The target is ClpS, the bacterial ATP-dependent Clp protease adapter protein.

Target sequence: MRKRSPFPNILPPRADAGGPATAPGVIETISEETKTNLAPPWHVIVRNDPINLMTYVTMVFQKVFGYTRQKAERHMMEVHKRGQSIVWTGGREPAEHYVRVLQQYHLLALMEQAEP

Starting nanobody, numbered sequentially rather than by an antibody scheme: QVQLQESGGGLVQAGGSLRLSCAASRSISSFVLINWYRQPPGMQRELVATIFGSGAIRYADSVKGRFTISRDRARNTVYLQMNSLKPEDTGVYYCNAVQMNEERQTLSEYWGQGTQVTVSS

The predicted pose of the binder on its target:
Amino acid sequence: MRKRSPFPNILPPRADAGGPATAPGVIETISEETKTNLAPPWHVIVRNDPINLMTYVTMVFQKVFGYTRQKAERHMMEVHKRGQSIVWTGGREPAEHYVRVLQQYHLLALMEQAEP
Amino acid sequence: QVQLQESGGGLVQAGGSLRLSCAASRSISSFVLINWYRQPPGMQRELVATIFGSGAIRYADSVKGRFTISRDRARNTVYLQMNSLKPEDTGVYYCNAVQMNEERQTLSEYWGQGTQVTVSS
């Protein structure tokens, strides 16, 4: 019998997918106006929490975001050394989802909108 | 690969006490953390208490001062002592454990089947 996690089964968007997709055939001038008119994205931030082991944090980033070990370790080291890391950036609704999931894994996660 | 078995649920009057047990088929020293969750009727599961491999403990605000999580490594068992029970504590209580797999660089989660706690009046 397969047991289900109460956490969402997710294949979340990659962190580098925070920008809008450009459709084929888009006129060049429209592309620039689209860029200047977009609302600023949301950063998902994880703050350092000494309760969590560094290796645990790395594995959470791999599981939640699908990151490579190397990318997850870079974010974990930023959390450890700099006190926090922007671990994902994109739309509001996915950011809210990621904050909730990270909090369920006992990480100190929050979100804030990027400055214009 | 890991089995968790909850026990100790039942019907109890408000103000009463219950002690839940979560027995693991493998050493609990191998888990990075063990949680108790509960699912009240018609609601989503919610976190109640956590014990980390380090021995650090966290509680949901709604149970602080009334519930105590503990572990017995020799018996591979984690306990939830629930005192001063209230009707809102009614629900199915689940044990959940997280294990790190160092070779694969992955986390594995294990869930018990749940044990019913009903607090009357």
């Amino acid at each position: 019998m397969r047991k289900r996690s109460p956490f969402p089964n997710i294949l979340p968007p990659r962190a580098d997918a925070g920008g809008p997709a450009t459709a084929p055939g888009v006129i060049e001038t429209i592309s620039e106006e689209t860029k200047t008119n977009l609302a600023p994205p949301w950063h998902v931030i994880v703050r350092n929490d000494p309760i969590n082991l560094m290796t645990y944090v790395t594995m959470v980033f791999q599981k939640v975001f699908g990151y490579t070990r190397q990318k997850a370790e870079r974010h974990m080291m930023e959390v450890h050394k700099r006190g926090q890391s922007i671990v994902w950036t994109g739309g509001r609704e996915p950011a809210e989802h990621y904050v909730r999931v990270l909090q369920q894994y006992h990480l100190l996660a929050l979100m804030e909108q990027a400055e214009p | 690969q890991v089995q968790l078995q909850e026990s100790g649920g039942g019907l109890v009057q408000a103000g009463g006490s219950l002690r839940l047990s979560c027995a693991a088929s493998r050493s609990i020293s191998s888990f990075v953390l063990i949680n108790w969750y509960r699912q009240p009727p018609g609601m989503q599961r919610e976190l109640v208490a956590t014990i980390f491999g380090s021995g650090a403990i966290r509680y949901a605000d709604s149970v602080k001062g009334r519930f105590t999580i503990s572990r017995d490594r020799a018996r591979n068992t984690v306990y939830l002592q629930m005192n001063s029970l209230k009707p809102e504590d009614t629900g199915v209580y689940y044990c959940n454990a997280v294990q790190m797999n160092e070779e694969r660089q992955t986390l594995s989660e294990y869930w018990g089947q749940g044990t019913q706690v009903t607090v009357s009046s």

All structures and outcomes here are computational, with each verdict resting on a predicted interface rather than an assay.

Does L107Q, in CDR3, reduce the binder's predicted affinity for the target? Yes, it reduces it sharply. In the starting design, Leu107 rests against the target's helical residues Tyr56, Met59, Val60 and Lys63, and its backbone hydrogen bonds to Lys63. With glutamine, no reliable complex emerges, probably because a polar amide suits this greasy surface poorly. The template, meaning the best design so far, stays the same.

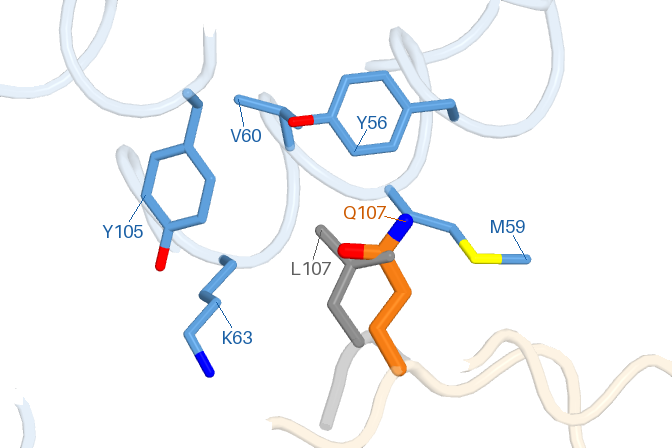
L107Q laid onto the earlier pose near Tyr56, Met59, Val60 and Lys63, with the old side chain gray, the new one orange and target residues blue. Throughout, dashed lines are the polar contacts of just the one model drawn; only those that persist from model to model count as bonds in the text.

Does F52P, in CDR2, weaken the modelled interaction between binder and target? Yes, it weakens it greatly. The binder's Phe52 lies against the target's loop residues Ile51 and His106, whereas the proline variant cannot be placed with confidence. Proline removes the aromatic ring and constrains the backbone, and either change could be responsible. Phenylalanine stays.

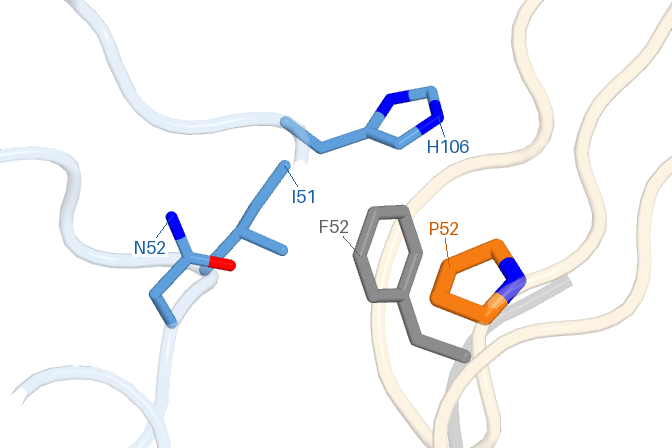
F52P beside the target's Ile51, Asn52 and His106.

Is the predicted binding of the L107W variant stronger or weaker than the template's? Much weaker. Tryptophan is hydrophobic, like the leucine it replaces, yet the binder's position on the target becomes uncertain. Its broad, rigid rings may not fit where leucine meets the target's Tyr56, Met59 and Val60, so the replacement is dropped.

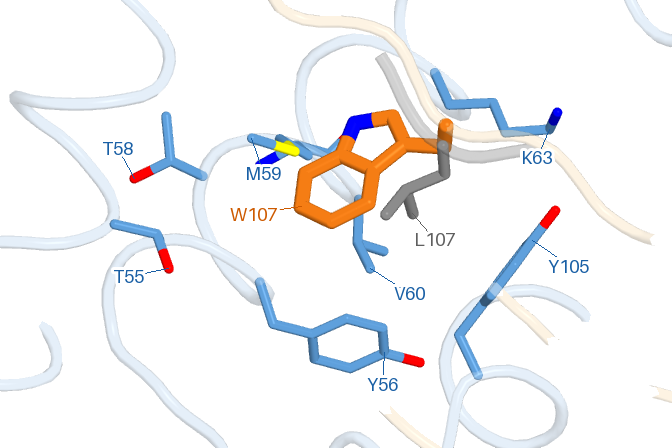
L107W laid onto the earlier pose, with the target's Tyr56, Met59, Val60 and Lys63 among the residues drawn.

For the L107R variant, which way does computed binding move? Steeply downward. Leucine's snug packing again gives way to an unreliable pose. Arginine would bring a positive charge onto a largely nonpolar patch, next to the target's positively charged Lys63, which plausibly explains the loss. The template keeps Leu107.

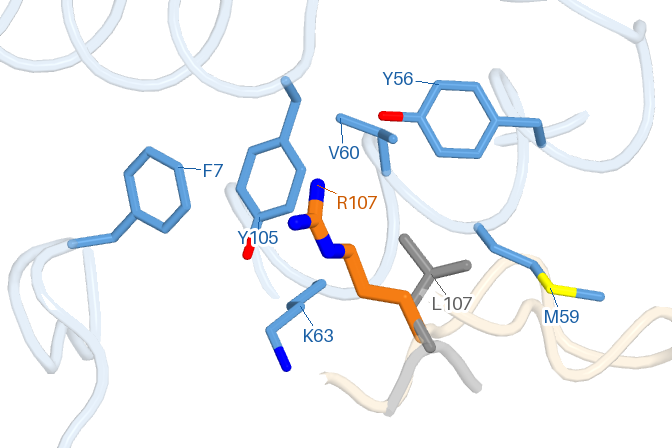
L107R superimposed on the earlier pose near the target's Tyr56, Met59, Val60 and Lys63.

What is the likely effect of R58Y, in CDR2? A large predicted loss in binding. The binder's Arg58 forms a salt bridge with Asp49, on a target strand, and leans against the target's Ile51. Tyrosine could offer a packing surface but has no positive charge, and the variant finds no dependable pose. The charge pair appears important, and arginine is retained.

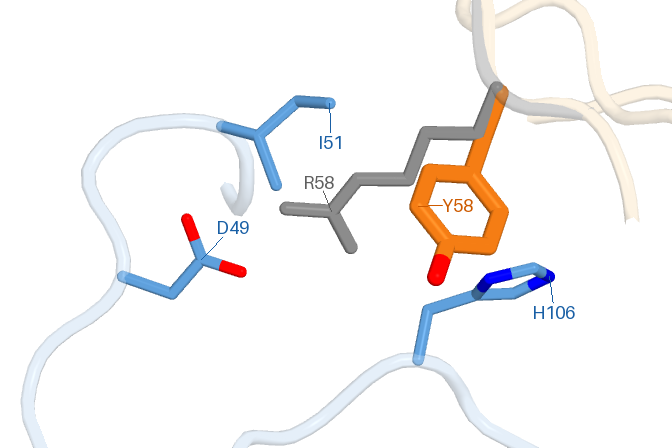
R58Y set onto the earlier pose beside the target's Asp49, Ile51 and His106.

Does E109M, in CDR3, lower the predicted affinity? No, it raises it. The binder's Glu109 only grazes the target's Tyr105, while methionine settles against both Gln104 and Tyr105. A flexible, nonpolar side chain probably covers this helical surface better than a carboxylate does.

The binder's Val98 and Leu107 also gain contact with the target's Tyr105, and its Asn35 now packs against His106. Meanwhile, the binder's Met100 leaves the target's Thr55, and its Gln105 loses both packing and a hydrogen bond with Arg69. The exchange is favorable overall, and this variant becomes the template.

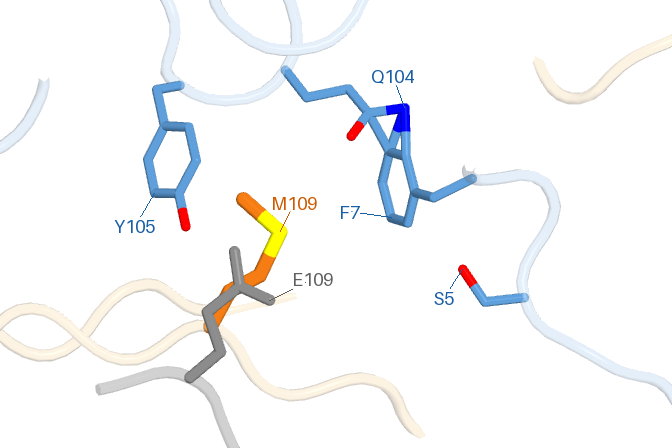
E109M with the target's Gln104, Tyr105, Ser5 and Phe7.

Does T50H, in CDR2, loosen the modelled interaction? Yes, it weakens it. The binder's Thr50 touches the target's His106, and histidine keeps that contact while adding a hydrogen bond to it. The binder's Gln105 also regains its hydrogen bond to the target's Arg69. These gains do not explain the decline, though the larger ring may carry a cost in crowding or lost hydration. Threonine stays.

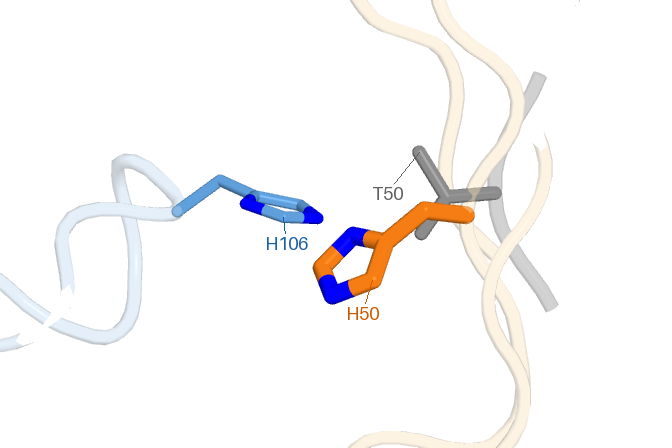
T50H next to the target's His106.

Which word fits the predicted binding of the CDR3 variant E102L, stronger or weaker? Neither, as it is about equal. The binder's Glu102 lies against the target's Met59, whereas leucine only brushes Met59 and Thr55. At the target's His106, packing by the binder's Phe52 appears as packing by Asn35 disappears. The leucine seems too loosely engaged to profit from being hydrophobic, and it is not adopted.

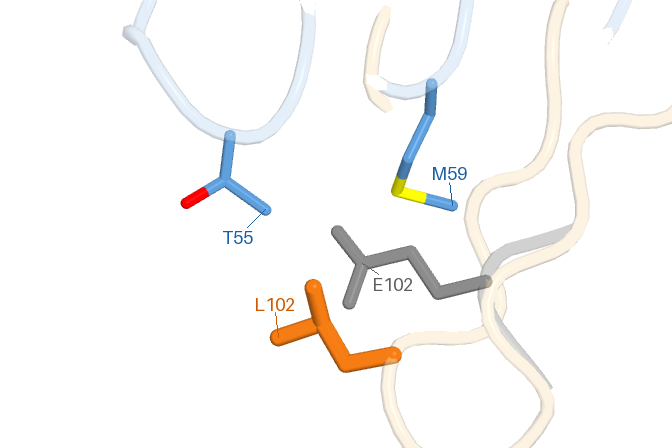
E102L near the target's Thr55 and Met59.

In which direction, if any, does F52V shift computed binding? Downward. Valine still touches the target's Ile51, as phenylalanine does in the current template, but the pose moves. The binder's Leu33 picks up the target's Tyr105, while its Asn35 stops packing against His106. A small side chain may support this part of the interface less well than a ring, and the template is unchanged.

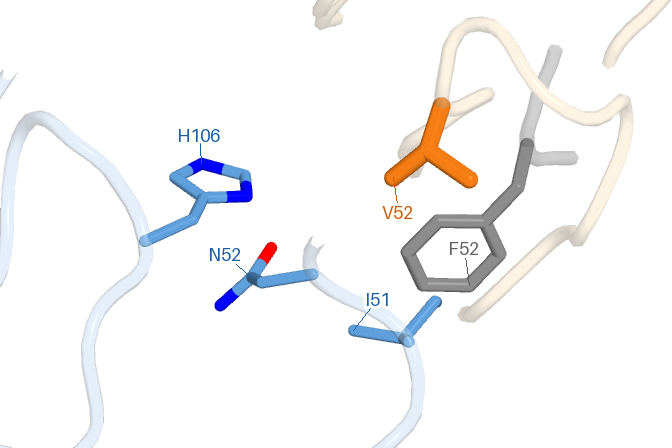
F52V with the target's Ile51, Asn52 and His106.

What is F52W likely to do? It brings a predicted gain in binding. Where the template's phenylalanine packs only against the target's Ile51, tryptophan reaches both Ile51 and His106. Taken with the proline and valine variants, this suggests that the position rewards a broad aromatic surface able to span those loop residues. Trp52 joins Met109 in the new template.

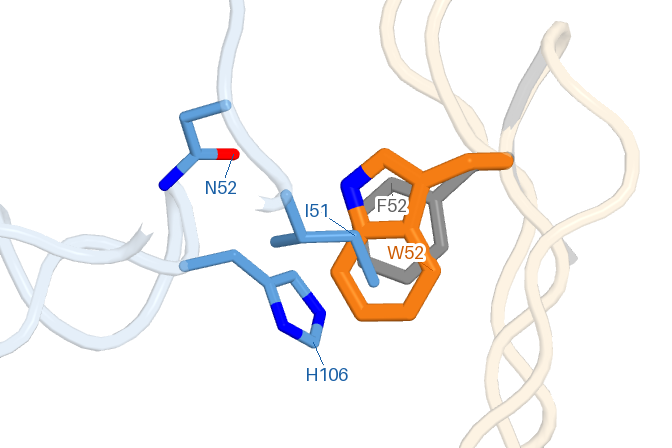
F52W alongside the target's Ile51, Asn52 and His106.

Does V32L, in CDR1, reduce the expected affinity for the target? Yes, by a large margin. Both valine and leucine touch the target's Tyr56, but with leucine the binder shifts. Its Trp52 loses the target's His106, and its Val98 loses Tyr105. The longer side chain probably pushes the binder out of register, so that a modest local change disrupts packing elsewhere. Val32 remains.

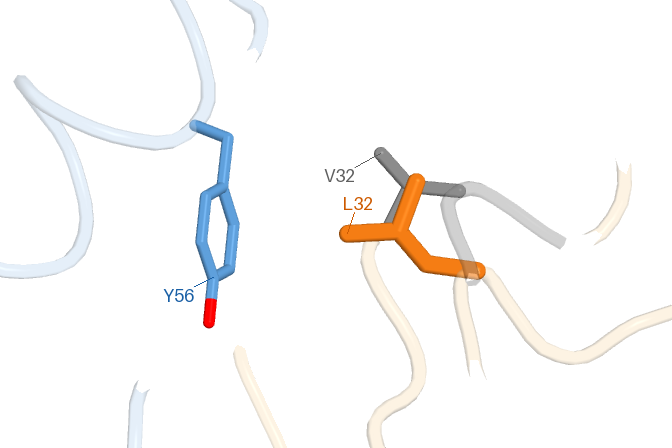
V32L against the target's Tyr56.

Does L107F weaken the predicted interaction? Yes, severely. Phenylalanine keeps leucine's packing against the target's Tyr56, Met59, Val60 and Tyr105 and also lies against Lys63, but the backbone hydrogen bond to Lys63 is gone and the pose changes.

Although the binder's Glu102 gains a hydrogen bond to the target's Thr55, packing is lost between binder Asn35 and target His106, binder Val98 and target Tyr105, and binder Met109 and target Gln104. The ring seems to fit only by displacing the binder, and leucine is kept.

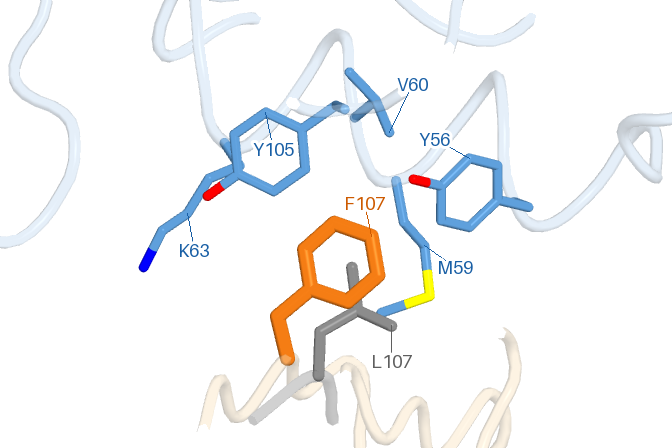
L107F with the old binder laid onto the new pose, showing the target's Tyr56, Met59, Val60, Lys63 and Tyr105.

Is the CDR3 variant V98I predicted to bind more strongly or more weakly? More strongly. Isoleucine packs against the target's Tyr105 just as valine does, and the pose adjusts. No new partner accounts for the gain, but the extra carbon may fill the space beside the tyrosine more fully while preserving valine's branching near the backbone. Ile98 is carried into the template with Trp52 and Met109.

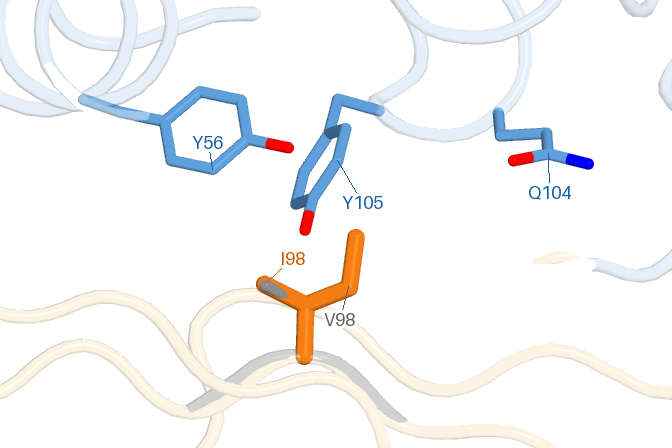
V98I with the old binder laid onto the new pose, near the target's Tyr56, Gln104 and Tyr105.

For the L107Y variant, what is the direction of any change in modelled binding? Sharply downward. The template's leucine nestles among the target's Tyr56, Met59, Val60 and Tyr105, but tyrosine leaves the complex without a trustworthy arrangement. Polar, charged and aromatic replacements have all fared badly here, which points to a need for both leucine's shape and its nonpolar character. Leu107 stays.

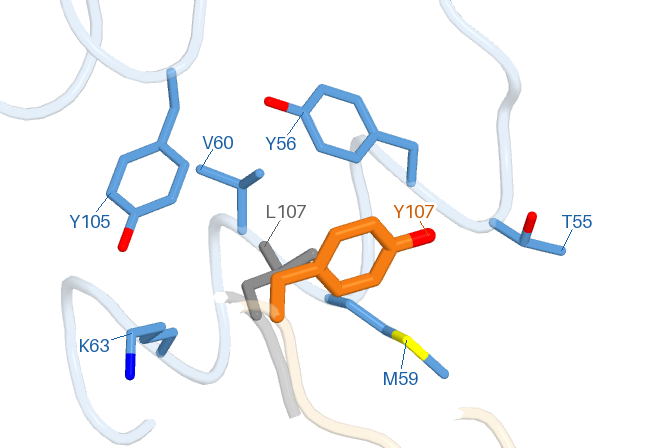
L107Y among the target's Thr55, Tyr56, Met59, Val60, Lys63 and Tyr105.

What effect should be expected from R58E? A heavy loss in predicted binding. The binder's salt bridge to the target's Asp49 disappears, and glutamate makes only glancing contact with Ile51 and His106. Reversing the charge probably turns attraction into repulsion. Since neutral tyrosine also fares badly, the missing positive charge is a plausible common cause, and Arg58 is kept.

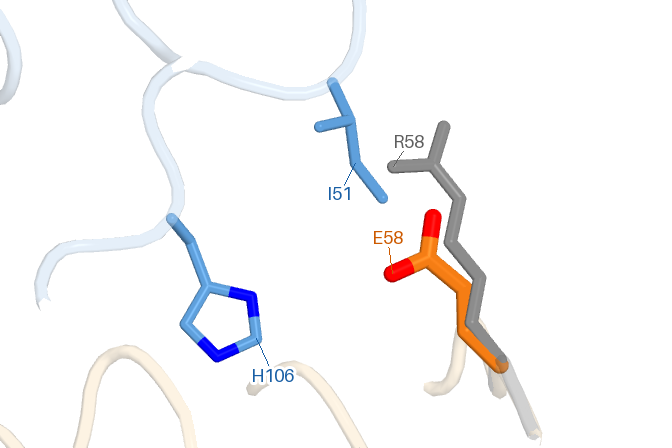
R58E with the old binder laid onto the new pose, beside the target's Ile51 and His106.

Does G53S, in CDR2, reduce the computed affinity? No, it leaves it about as it is. Neither glycine nor serine makes lasting contact with the target, even though the position directly follows the binder's Trp52. The small added side chain appears to be tolerated without contributing, so the template keeps glycine.

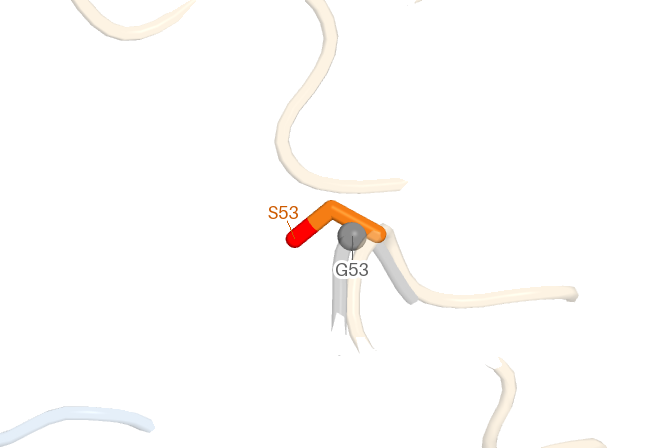
G53S, with no target residue close enough to be drawn.

Does R104E, in CDR3, weaken the modelled interaction? No, it is essentially unaffected. The binder's Arg104 has no steady partner on the target, and glutamate finds none either. The same charge reversal that is so costly at binder position 58 seems to matter little without a salt bridge to break. The replacement is not taken up.

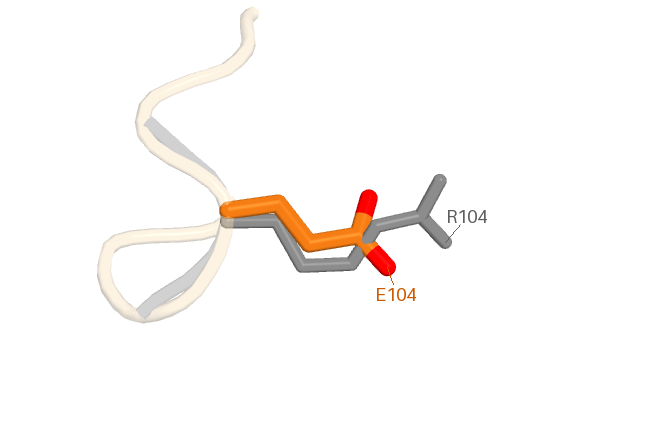
R104E, with no target residue near enough to appear.

Is predicted binding stronger or weaker with I57T, in CDR2? Neither, since it stays about level. Isoleucine and threonine both lack persistent contact with the target, which probably explains why the added polarity matters little. The binder's Glu102 loses its packing against the target's Met59 at no evident cost, and the template stands.

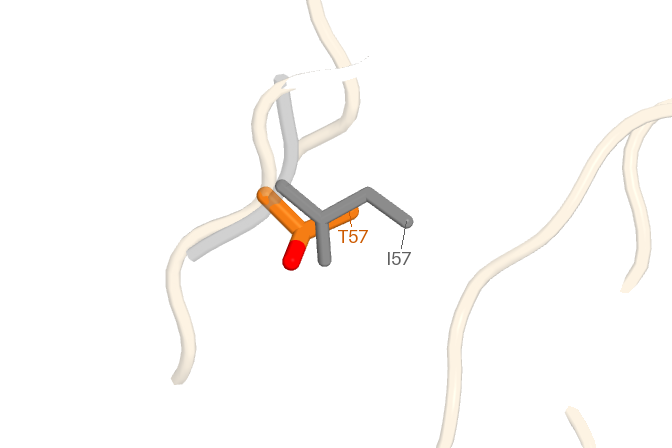
I57T, with no target residue within drawing range.

The best design overall is E109M+F52W+V98I. It is predicted to bind far better than the starting nanobody, and its interface is modelled with confidence.

Final sequence: QVQLQESGGGLVQAGGSLRLSCAASRSISSFVLINWYRQPPGMQRELVATIWGSGAIRYADSVKGRFTISRDRARNTVYLQMNSLKPEDTGVYYCNAIQMNEERQTLSMYWGQGTQVTVSS

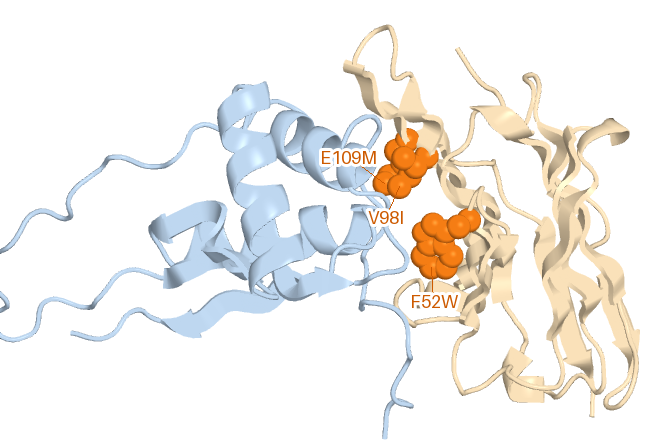
The whole final complex, with the target pale blue, the binder pale orange and the side chains that differ from the start shown as orange spheres.

On the target's helical surface, the predictions favor closely fitted nonpolar side chains. The binder's Leu107 is central, packing against Tyr56, Met59, Val60 and Tyr105 while its backbone hydrogen bonds to Lys63. Around it, the binder's compact Val32 meets Tyr56, Met100 covers Tyr56 and Met59, Ile98 lies against Tyr105, and Met109 spans Gln104 and Tyr105.

At the target's loops, they favor a large aromatic residue at binder position 52, where tryptophan bridges Ile51 and His106 and, in the final model, hydrogen bonds to Asn52. The binder's Leu33, Thr50 and hydrogen-bonding Asn35 also surround His106, and its Ala56 touches Ile51. Binder position 58 does best with arginine, whose positive charge pairs with the target's Asp49.

The predictions argue against polar, charged or aromatic replacements for the binder's Leu107, extra bulk at 32 or 50, proline or valine at 52, and loss of the positive charge at 58. The replacements tried at binder positions 53, 57, 102 and 104 change little, whereas the predicted gains come from better nonpolar coverage of the target's Tyr105 and the nearby Gln104, His106 and Ile51.